Client: The target is a cupin domain-containing protein from Pseudomonadota: MERSDLIFTDDARVAIITMSAGEESPWHHHTHVAKNIVCLSGNIVLQYGLQKTRVSLSPGQIHPIPPRVIHKLINSEKEPSSYLLIQKGSYDFVPSD

My starting antibody Fv is: VH: EVQLVESGGGLVQPGGSLRLSCAASGYTFTNDIMNWVRQAPGKGLEWVGWILPVIGLTTYAADFKRRFTFSLDTSKSTAYLQMNSLRAEDTAVYYCAKEGNTTWEGGYYMAVWGQGTLVTVSS VL: DIQLTQSPSSLSASVGDRVTITCSASQDIYKNLNWYQQKPGKAPKVLIYFADTLQSGVPSRFSGSGSGTDFTLTISSLQPEDFATYYCQQSRSSRFTFGQGTKVEIK

In silico complex, binder last:
């Protein structure tokens, strides 16, 4: 994956994340960060929560991820996909395995 | 391969001005924060500030905000540090350093550094 | 601004020694702490970022630990090329700061 930073303050981080074809993030959560993702290109699959609910995001679609909710992002396309990452709060990144 | 090359250092009198350049290659220049860091002879590292090339957002360490200005030329993949009203205590090696972008939504760290350029402020 | 305090400011060690350097932050920075190595006349290079992640190409004898305010860099078996000055640096705030450095010298 590749990250392009747009905003970096003490309490907010905004970036564009580009995922290679077939790439998956780890399962993870954030302790104090309210997160939103907006698909920009391709297709982004979000899996979240203990039920592993699956949502497909097309360009322009937004999905919130509250603090402490485990989640995973997947690009199942054969081409790169990208999303806008919006994080508010005290940054962390907690892998689930 | 990512490379950063600083230039523009030299000898300057107190009260003078100098512009440093940081020529970047091997990556998409607008993706990553560019830092400036200095080191006075025999001293530790001192963060001067950073610029975010996409929107030109800047942050300076308090001591430099009034005398130092960051700018960039995206067509040349080059960042600039304009230093004005230079003082003897500004004598240092000045580095540019690019942020890393390979961590999943991860932290900020200075992944690639230039070789530095020496600024000497002396009467 | 977030102050970082390194300890010790210098140390002497022999090849093969286990070396531990600490960094304390004036406030909670979670894991937003990086470690850099600098040899005389050279630019710094990153060893560890995000408290405990080893940069590609850095030998596995280097490790980092900590979260919150207290952080440690460990060299498990010191090698001749490890004699250098080490700096911690925080990125929790958009106004970054460095520790004052720890010089590691040959005993």
């Amino acid at each position: 994956m590749e990250r392009s930073d747009l905003i970096f303050t003490d309490d907010a981080r905004v970036a564009i994340i580009t995922m290679s074809a077939g790439e998956e993030s780890p399962w993870h959560h954030h302790t104090h960060v309210a997160k939103n993702i907006v698909c920009l290109s391709g297709n982004i699959v979000l899996q979240y929560g203990l039920q592993k609910t699956r949502v497909s995001l097309s360009p322009g679609q937004i999905h919130p991820i509250p603090p402490r909710v485990i989640h995973k992002l997947i690009n199942s396309e054969k081409e790169p996909s990208s999303y806008l990452l919006i994080q508010k709060g005290s940054y962390d990144f907690v892998p689930s395995d | 391969e990512v490379q950063l090359v600083e230039s523009g250092g030299g000898l300057v009198q107190p009260g003078g001005s100098l512009r440093l350049s940081c020529a970047a290659s091997g990556y998409t220049f607008t993706n990553d924060i560019m830092n400036w860091v200095r080191q006075a002879p025999g001293k530790g590292l001192e963060w001067v500030g950073w610029i975010l090339p996409v929107i030109g957002l800047t942050t300076y360490a308090a001591d430099f905000k009034r005398r130092f200005t960051f700018s960039l030329d995206t067509s040349k993949s080059t960042a600039y540090l304009q230093m004005n009203s230079l003082r003897a205590e500004d004598t240092a090696v000045y580095y540019c350093a690019k942020e890393g972008n390979t961590t999943w939504e991860g932290g900020y760290y200075m992944a690639v550094w230039g070789q530095g350029t020496l600024v000497t402020v002396s009467s | 601004d977030i102050q970082l305090t390194q300890s010790p400011s210098s140390l002497s060690a022999s090849v093969g020694d286990r070396v531990t350097i600490t960094c304390s932050a004036s406030q909670d920075i979670y894991k937003n702490l990086n470690w850099y190595q600098q040899k005389p006349g050279k630019a710094p290079k990153v060893l560890i970022y995000f408290a405990d992640t080893l940069q590609s190409g850095v030998p596995s004898r280097f490790s980092g630990s900590g979260s919150g305010t207290d952080f440690t860099l460990t060299i498990s078996s010191l090698q001749p090329e490890d004699f250098a000055t080490y700096y911690c640096q925080q990125s929790r705030s958009s106004r970054f700061t460095f520790g004052q450095g720890t010089k590691v010298e040959i005993k």

Where is the site?

Consultant: It centers on the target's N-terminal stretch, Met1 to Asp10, with Arg13, a patch around Met19 and Pro26, and the Ser90 to Phe93 loop. All structures and binding outcomes here are computed, with no experimental backing. HC and LC mark the antibody's heavy and light chains, each numbered sequentially; unmarked residues are the target's.

Client: LC Phe96 in CDR-L3 packs against Phe8. Does LC F96Y bind less or more avidly?

Consultant: Less avidly, by prediction. No reliable pose emerges, so perhaps the added hydroxyl fits poorly beside Phe8.

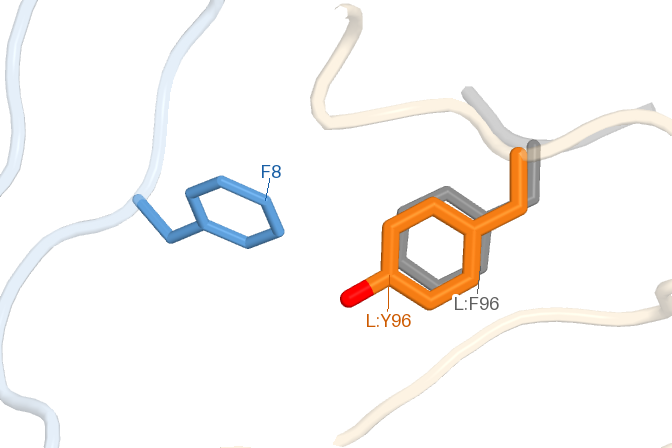
LC F96Y beside Phe8, with the old side chain gray, the new one orange and target residues blue. Throughout, dashed lines are the polar contacts of just the one model drawn; the text follows the consensus of the predictions, so the two can differ.

Client: Evaluate HC E99L+G100Q+T102Q in CDR-H3. HC Glu99 has no steady contact, HC Gly100's backbone hydrogen-bonds to Arg3, and HC Thr102 grazes Met1.

Consultant: Predicted affinity increases, making this the incumbent, the best design so far. HC Leu99 and Gln100 make no lasting contact, but HC Gln102 packs against Glu2 and bonds to Arg3's backbone. HC Tyr108 also bonds to Arg3, while HC Asn101 loses its backbone bond there. Glutamine's reach may help, though no change is isolated.

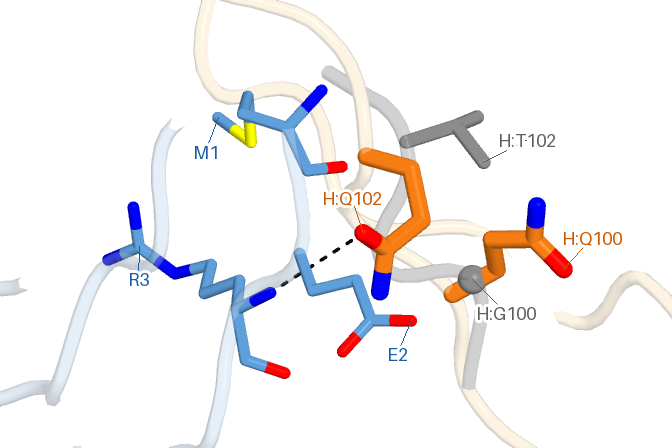
HC T102Q+G100Q near Met1, Glu2 and Arg3.

Client: HC Trp50 in CDR-H2 lies against Phe8. Does HC W50I weaken binding?

Consultant: No, predicted binding strengthens, and the change stays. Isoleucine still meets Phe8, while HC Thr30, Ile33 and Leu52 gain contacts with Ser4, Asp5 and Ile7, respectively. Less bulk may let the target strand settle closer.

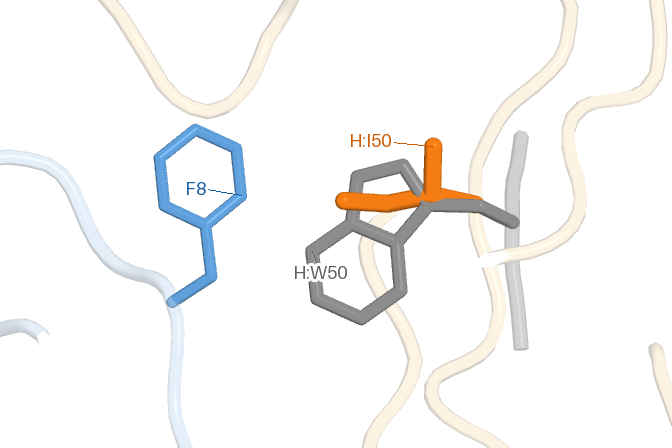
HC W50I beside Phe8.

Client: HC Thr30's backbone bonds to Ser4, HC Leu57 touches Ile7, and HC Trp104 covers Met1, Met19, Glu23, Ser25, Pro26 and Phe93. How avidly does HC T30Y+L57I+W104T bind?

Consultant: Far less avidly than the incumbent, in the model. HC Tyr30 loses contact, HC Ile57 only brushes Leu6, and HC Thr104 retains just Pro26. Uncovering that broad patch is a plausible cause.

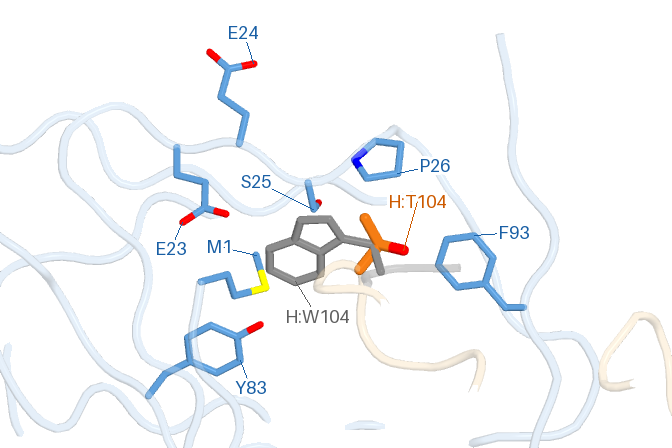
HC W104T with Met1, Glu23 to Pro26, Tyr83 and Phe93.

Client: Evaluate HC W104Y with LC F50M+S94N. Besides that tryptophan, this replaces LC Phe50, which grazes Phe93, and LC Ser94, which packs against Phe8 and Thr9 and bonds to Asp10.

Consultant: No discernible effect on predicted affinity, so the incumbent stays. HC Tyr104 covers most of the patch and bonds to Glu23, while LC Met50 makes no steady contact. LC Asn94 trades its side-chain bond to Asp10 for one to Phe8's backbone. These look like even exchanges.

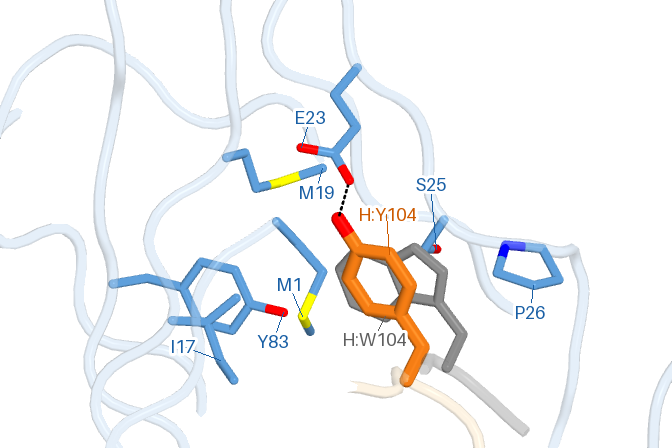
HC W104Y among Met1, Met19, Glu23, Ser25 and Pro26.

Client: HC Leu57 touches Ile7, HC Glu105 touches Phe93, and LC Tyr30 packs against Asp92 and Phe93, bonding to the latter's backbone. Does HC L57V+E105R with LC Y30K weaken binding?

Consultant: Yes, the prediction is weaker. HC Arg105 keeps Phe93 and adds a backbone bond to Tyr91, but HC Val57 and LC Lys30 merely skim Leu6 and Asp92. Reduced packing may be responsible.

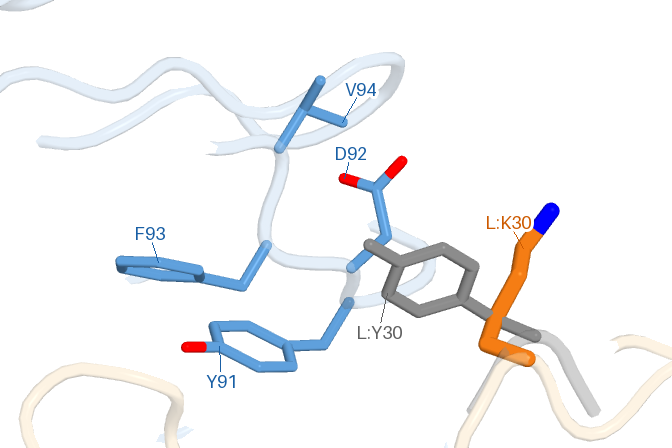
LC Y30K beside Tyr91 to Val94.

Client: HC Asn101 rests on Arg3, HC Thr103 grazes Met1, and LC Ser94 meets Phe8 to Asp10. Is HC N101Y+T103F with LC S94W less or more avid?

Consultant: Far less avid, by prediction, with no credible pose. Three aromatics replacing small polar residues may crowd the interface.

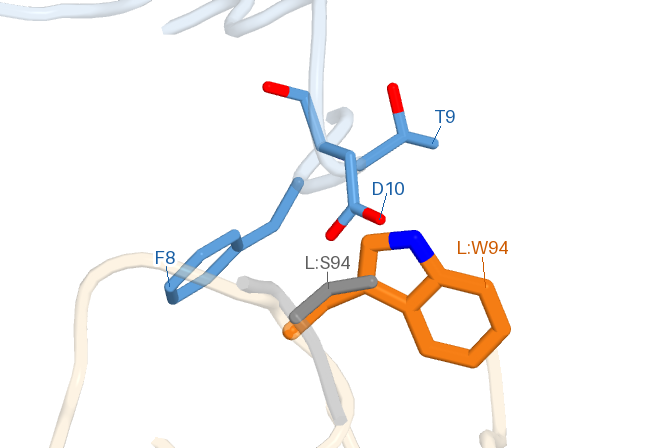
LC S94W near Phe8, Thr9 and Asp10.

Client: Evaluate HC Y108I with LC R92Y+S93N. HC Tyr108 bonds to Arg3 and Asp5 and packs against Asp5, Phe8 and Arg13. LC Arg92 bonds to Ser90, and LC Ser93 to Asp10.

Consultant: Computed affinity falls sharply. HC Ile108 keeps only Phe8, LC Tyr92 merely packs against Ser90, and LC Asn93 hardly reaches Asp10. Losing hydrogen bonds at all three positions probably matters.

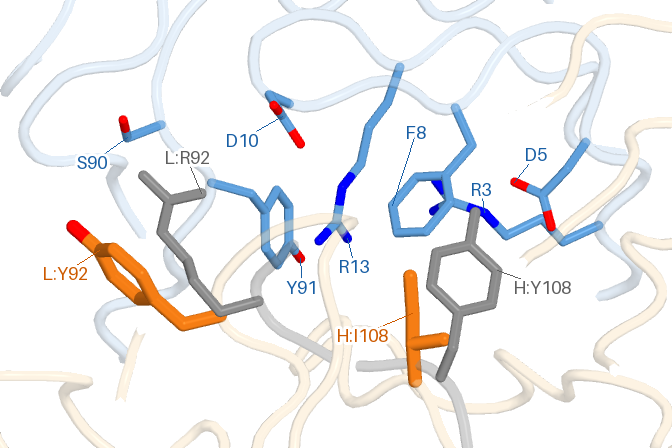
HC Y108I and LC R92Y with Arg3, Asp5, Phe8, Asp10, Arg13 and Ser90.

Client: Does HC N101G+T103S+E105Q weaken binding? The old residues touch Arg3, Met1 (faintly) and Phe93, respectively.

Consultant: Yes, it is modelled as weaker. HC Ser103 packs against Met1 and HC Gln105 keeps Phe93, but HC Gly101 loses Arg3. Glycine may also loosen the loop.

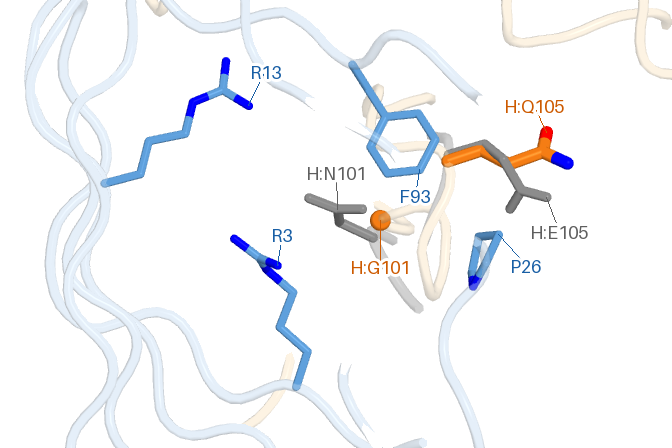
HC E105Q+N101G near Arg3, Arg13, Pro26 and Phe93.

Client: HC Ile33 packs against Asp5 and Phe8, HC Gln102 bonds to Arg3, and HC Trp104 covers the Met19 patch. How avidly does HC I33H+Q102N+W104F bind?

Consultant: Much less avidly, the prediction says. HC His33 keeps both partners and HC Phe104 most of the patch, but the shorter HC Asn102 loses Arg3. That loss, or a polar ring against Phe8, could be costly.

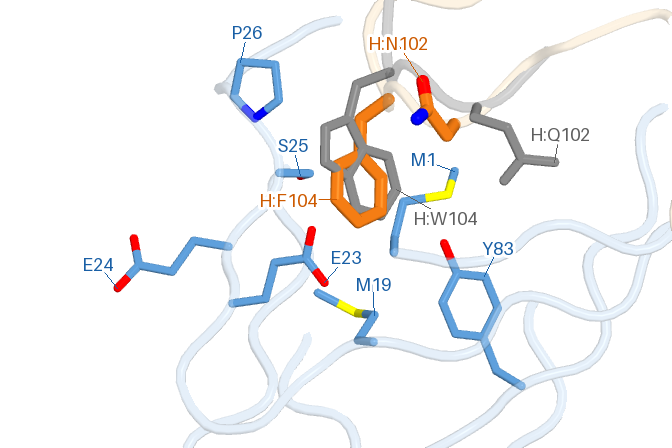
HC W104F+Q102N near Met1, Met19 and Glu23 to Pro26.

Client: Evaluate LC Y30M in CDR-L1, where tyrosine contacts Asp92 and Phe93.

Consultant: Predicted affinity is about the same, and the change is not kept. Methionine packs against Tyr91 and Asp92, suggesting that packing can stand in for tyrosine's hydrogen bond.

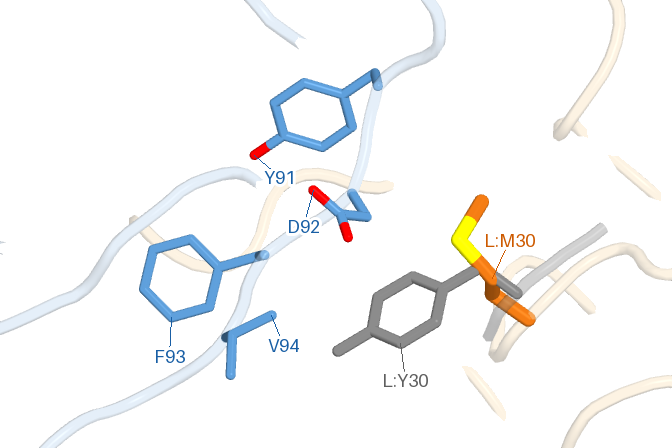
LC Y30M beside Tyr91 to Val94.

Client: HC Tyr108 bridges Arg3, Asp5, Phe8 and Arg13, LC Arg95 grazes Asp10, and LC Phe96 meets Phe8. Does HC Y108I with LC R95K+F96L weaken binding?

Consultant: Yes, weaker in the model. HC Ile108 again holds only Phe8, LC Lys95 loses contact, and LC Leu96 scarcely reaches Phe8. Both variants carrying HC Y108I decline, which implicates the lost tyrosine without isolating it.

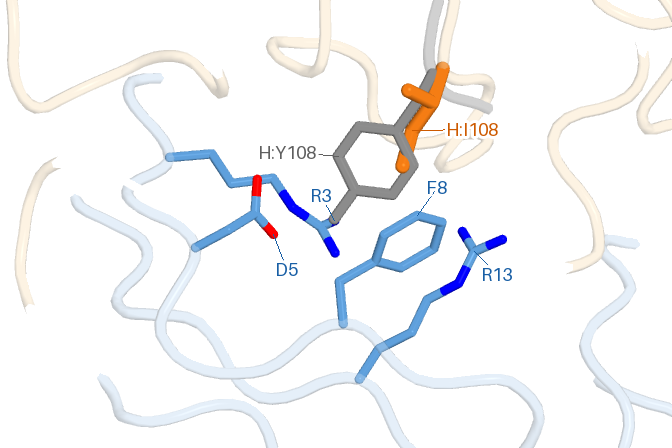
HC Y108I with Arg3, Asp5, Phe8 and Arg13.

Client: Is LC S94Y alone less or more avid? The serine packs against Phe8 and Thr9 and bonds to Asp10 through both backbone and side chain.

Consultant: Far less avid, as computed. Tyrosine keeps the packing and backbone bond but loses the side-chain bond. Since the asparagine variant loses that too without declining, bulk seems the likelier problem, consistent with the tryptophan variant.

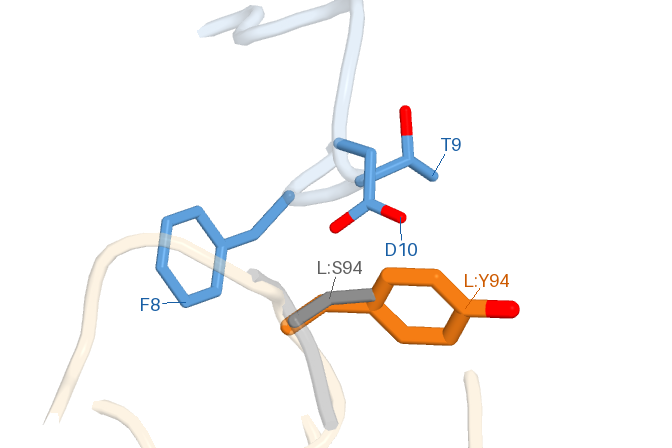
LC S94Y against Phe8, Thr9 and Asp10.

Client: Evaluate HC L52F+T103A with LC S91P. HC Leu52 lines Asp5 through Phe8, HC Thr103 grazes Met1, and LC Ser91 grazes Phe8 and Arg13.

Consultant: Expected affinity drops steeply. HC Phe52 loses Leu6 and Ile7, while HC Ala103 and LC Pro91 remain marginal. The ring may fit the strand poorly, or proline may distort CDR-L3.

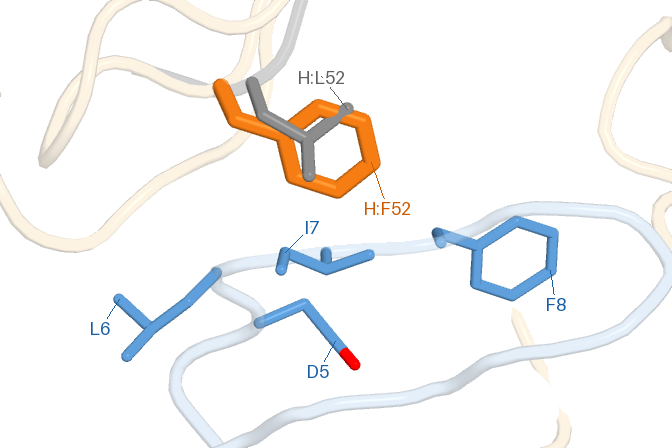
HC L52F along Asp5 to Phe8.

Client: HC Ile55 packs against Leu6. Does HC I55N weaken binding?

Consultant: No, predicted binding is essentially unchanged, and the incumbent stands. Asparagine bonds to Leu6's backbone, apparently offsetting the lost packing.

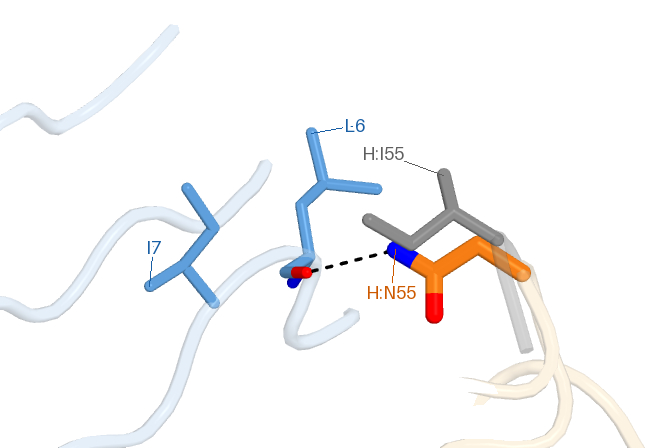
HC I55N near Leu6 and Ile7.

Client: HC Asp32 in CDR-H1 grazes Arg3, HC Ile33 meets Asp5 and Phe8, and LC Phe50 grazes Phe93. How avidly does HC D32N+I33P with LC F50L bind?

Consultant: Far more avidly, by prediction, so it becomes the incumbent. HC Asn32 and LC Leu50 make no steady contact, HC Pro33 only brushes Asp5, and a hydrogen bond to Ser4 shifts from HC Thr30 to HC Asn31. The contacts do not explain the gain. Proline may steady the loop, or removing a negative charge near Asp5 may help.

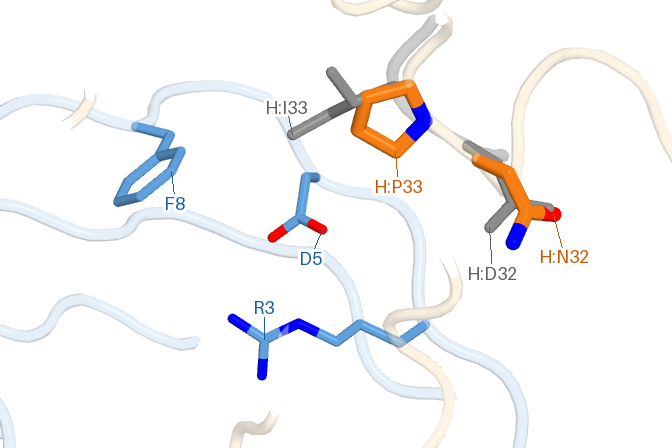
HC I33P+D32N near Arg3, Asp5 and Phe8.

Client: Evaluate LC S91K, where serine lightly touches Phe8 and Arg13.

Consultant: Predicted affinity decreases. Lysine just skims Arg13, and their like charges may repel.

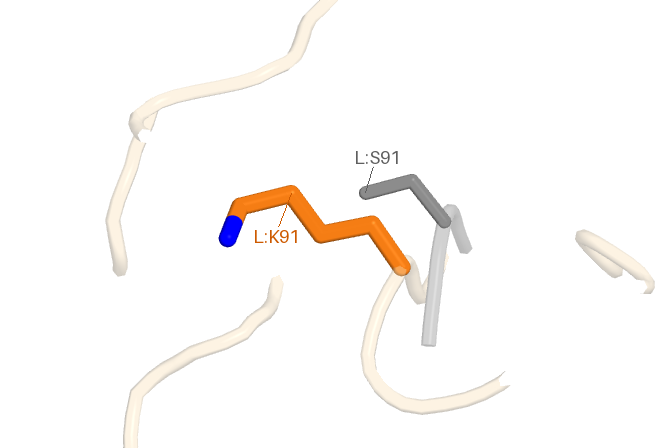
LC S91K, with no target residue close enough to be drawn.

Client: Which design is best overall?

Consultant: The one carrying HC D32N+I33P+W50I+E99L+G100Q+T102Q and LC F50L, predicted to bind far better than the start: VH: EVQLVESGGGLVQPGGSLRLSCAASGYTFTNNPMNWVRQAPGKGLEWVGIILPVIGLTTYAADFKRRFTFSLDTSKSTAYLQMNSLRAEDTAVYYCAKLQNQTWEGGYYMAVWGQGTLVTVSS VL: DIQLTQSPSSLSASVGDRVTITCSASQDIYKNLNWYQQKPGKAPKVLIYLADTLQSGVPSRFSGSGSGTDFTLTISSLQPEDFATYYCQQSRSSRFTFGQGTKVEIK

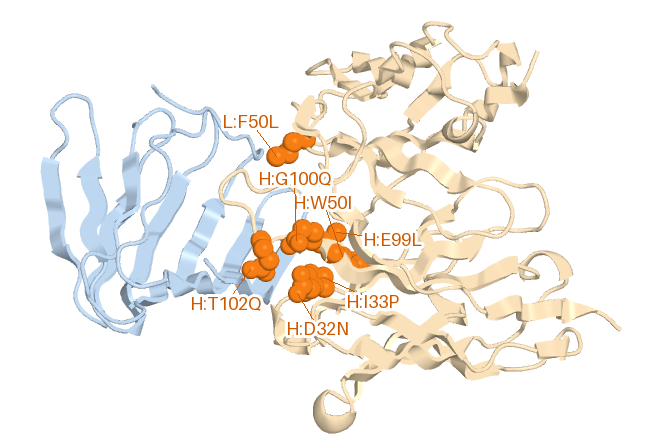
The final complex, target pale blue and binder pale orange, with changed side chains as orange spheres.

Client: What does this target want from a binder?

Consultant: The predictions favor aliphatic side chains at HC 50, 52 and 57 along the Asp5 to Phe8 strand, with LC Phe96 against Phe8. They favor hydrogen bonding to Arg3 and Asp5 from HC Asn101, Gln102 and Tyr108, small polar residues at LC 93 and 94 facing Asp10, and tryptophan or perhaps tyrosine at HC 104 over Met19 and Pro26. HC Asn32, HC Pro33 and LC Leu50 are favored as a set, while HC 55 and LC 30 allow some variety.

They disfavor large aromatics at LC 94, tyrosine at LC 96 and lysine at LC 91. Shrinking HC 102, 104 or 108 also looks risky, though that evidence comes only from combined changes.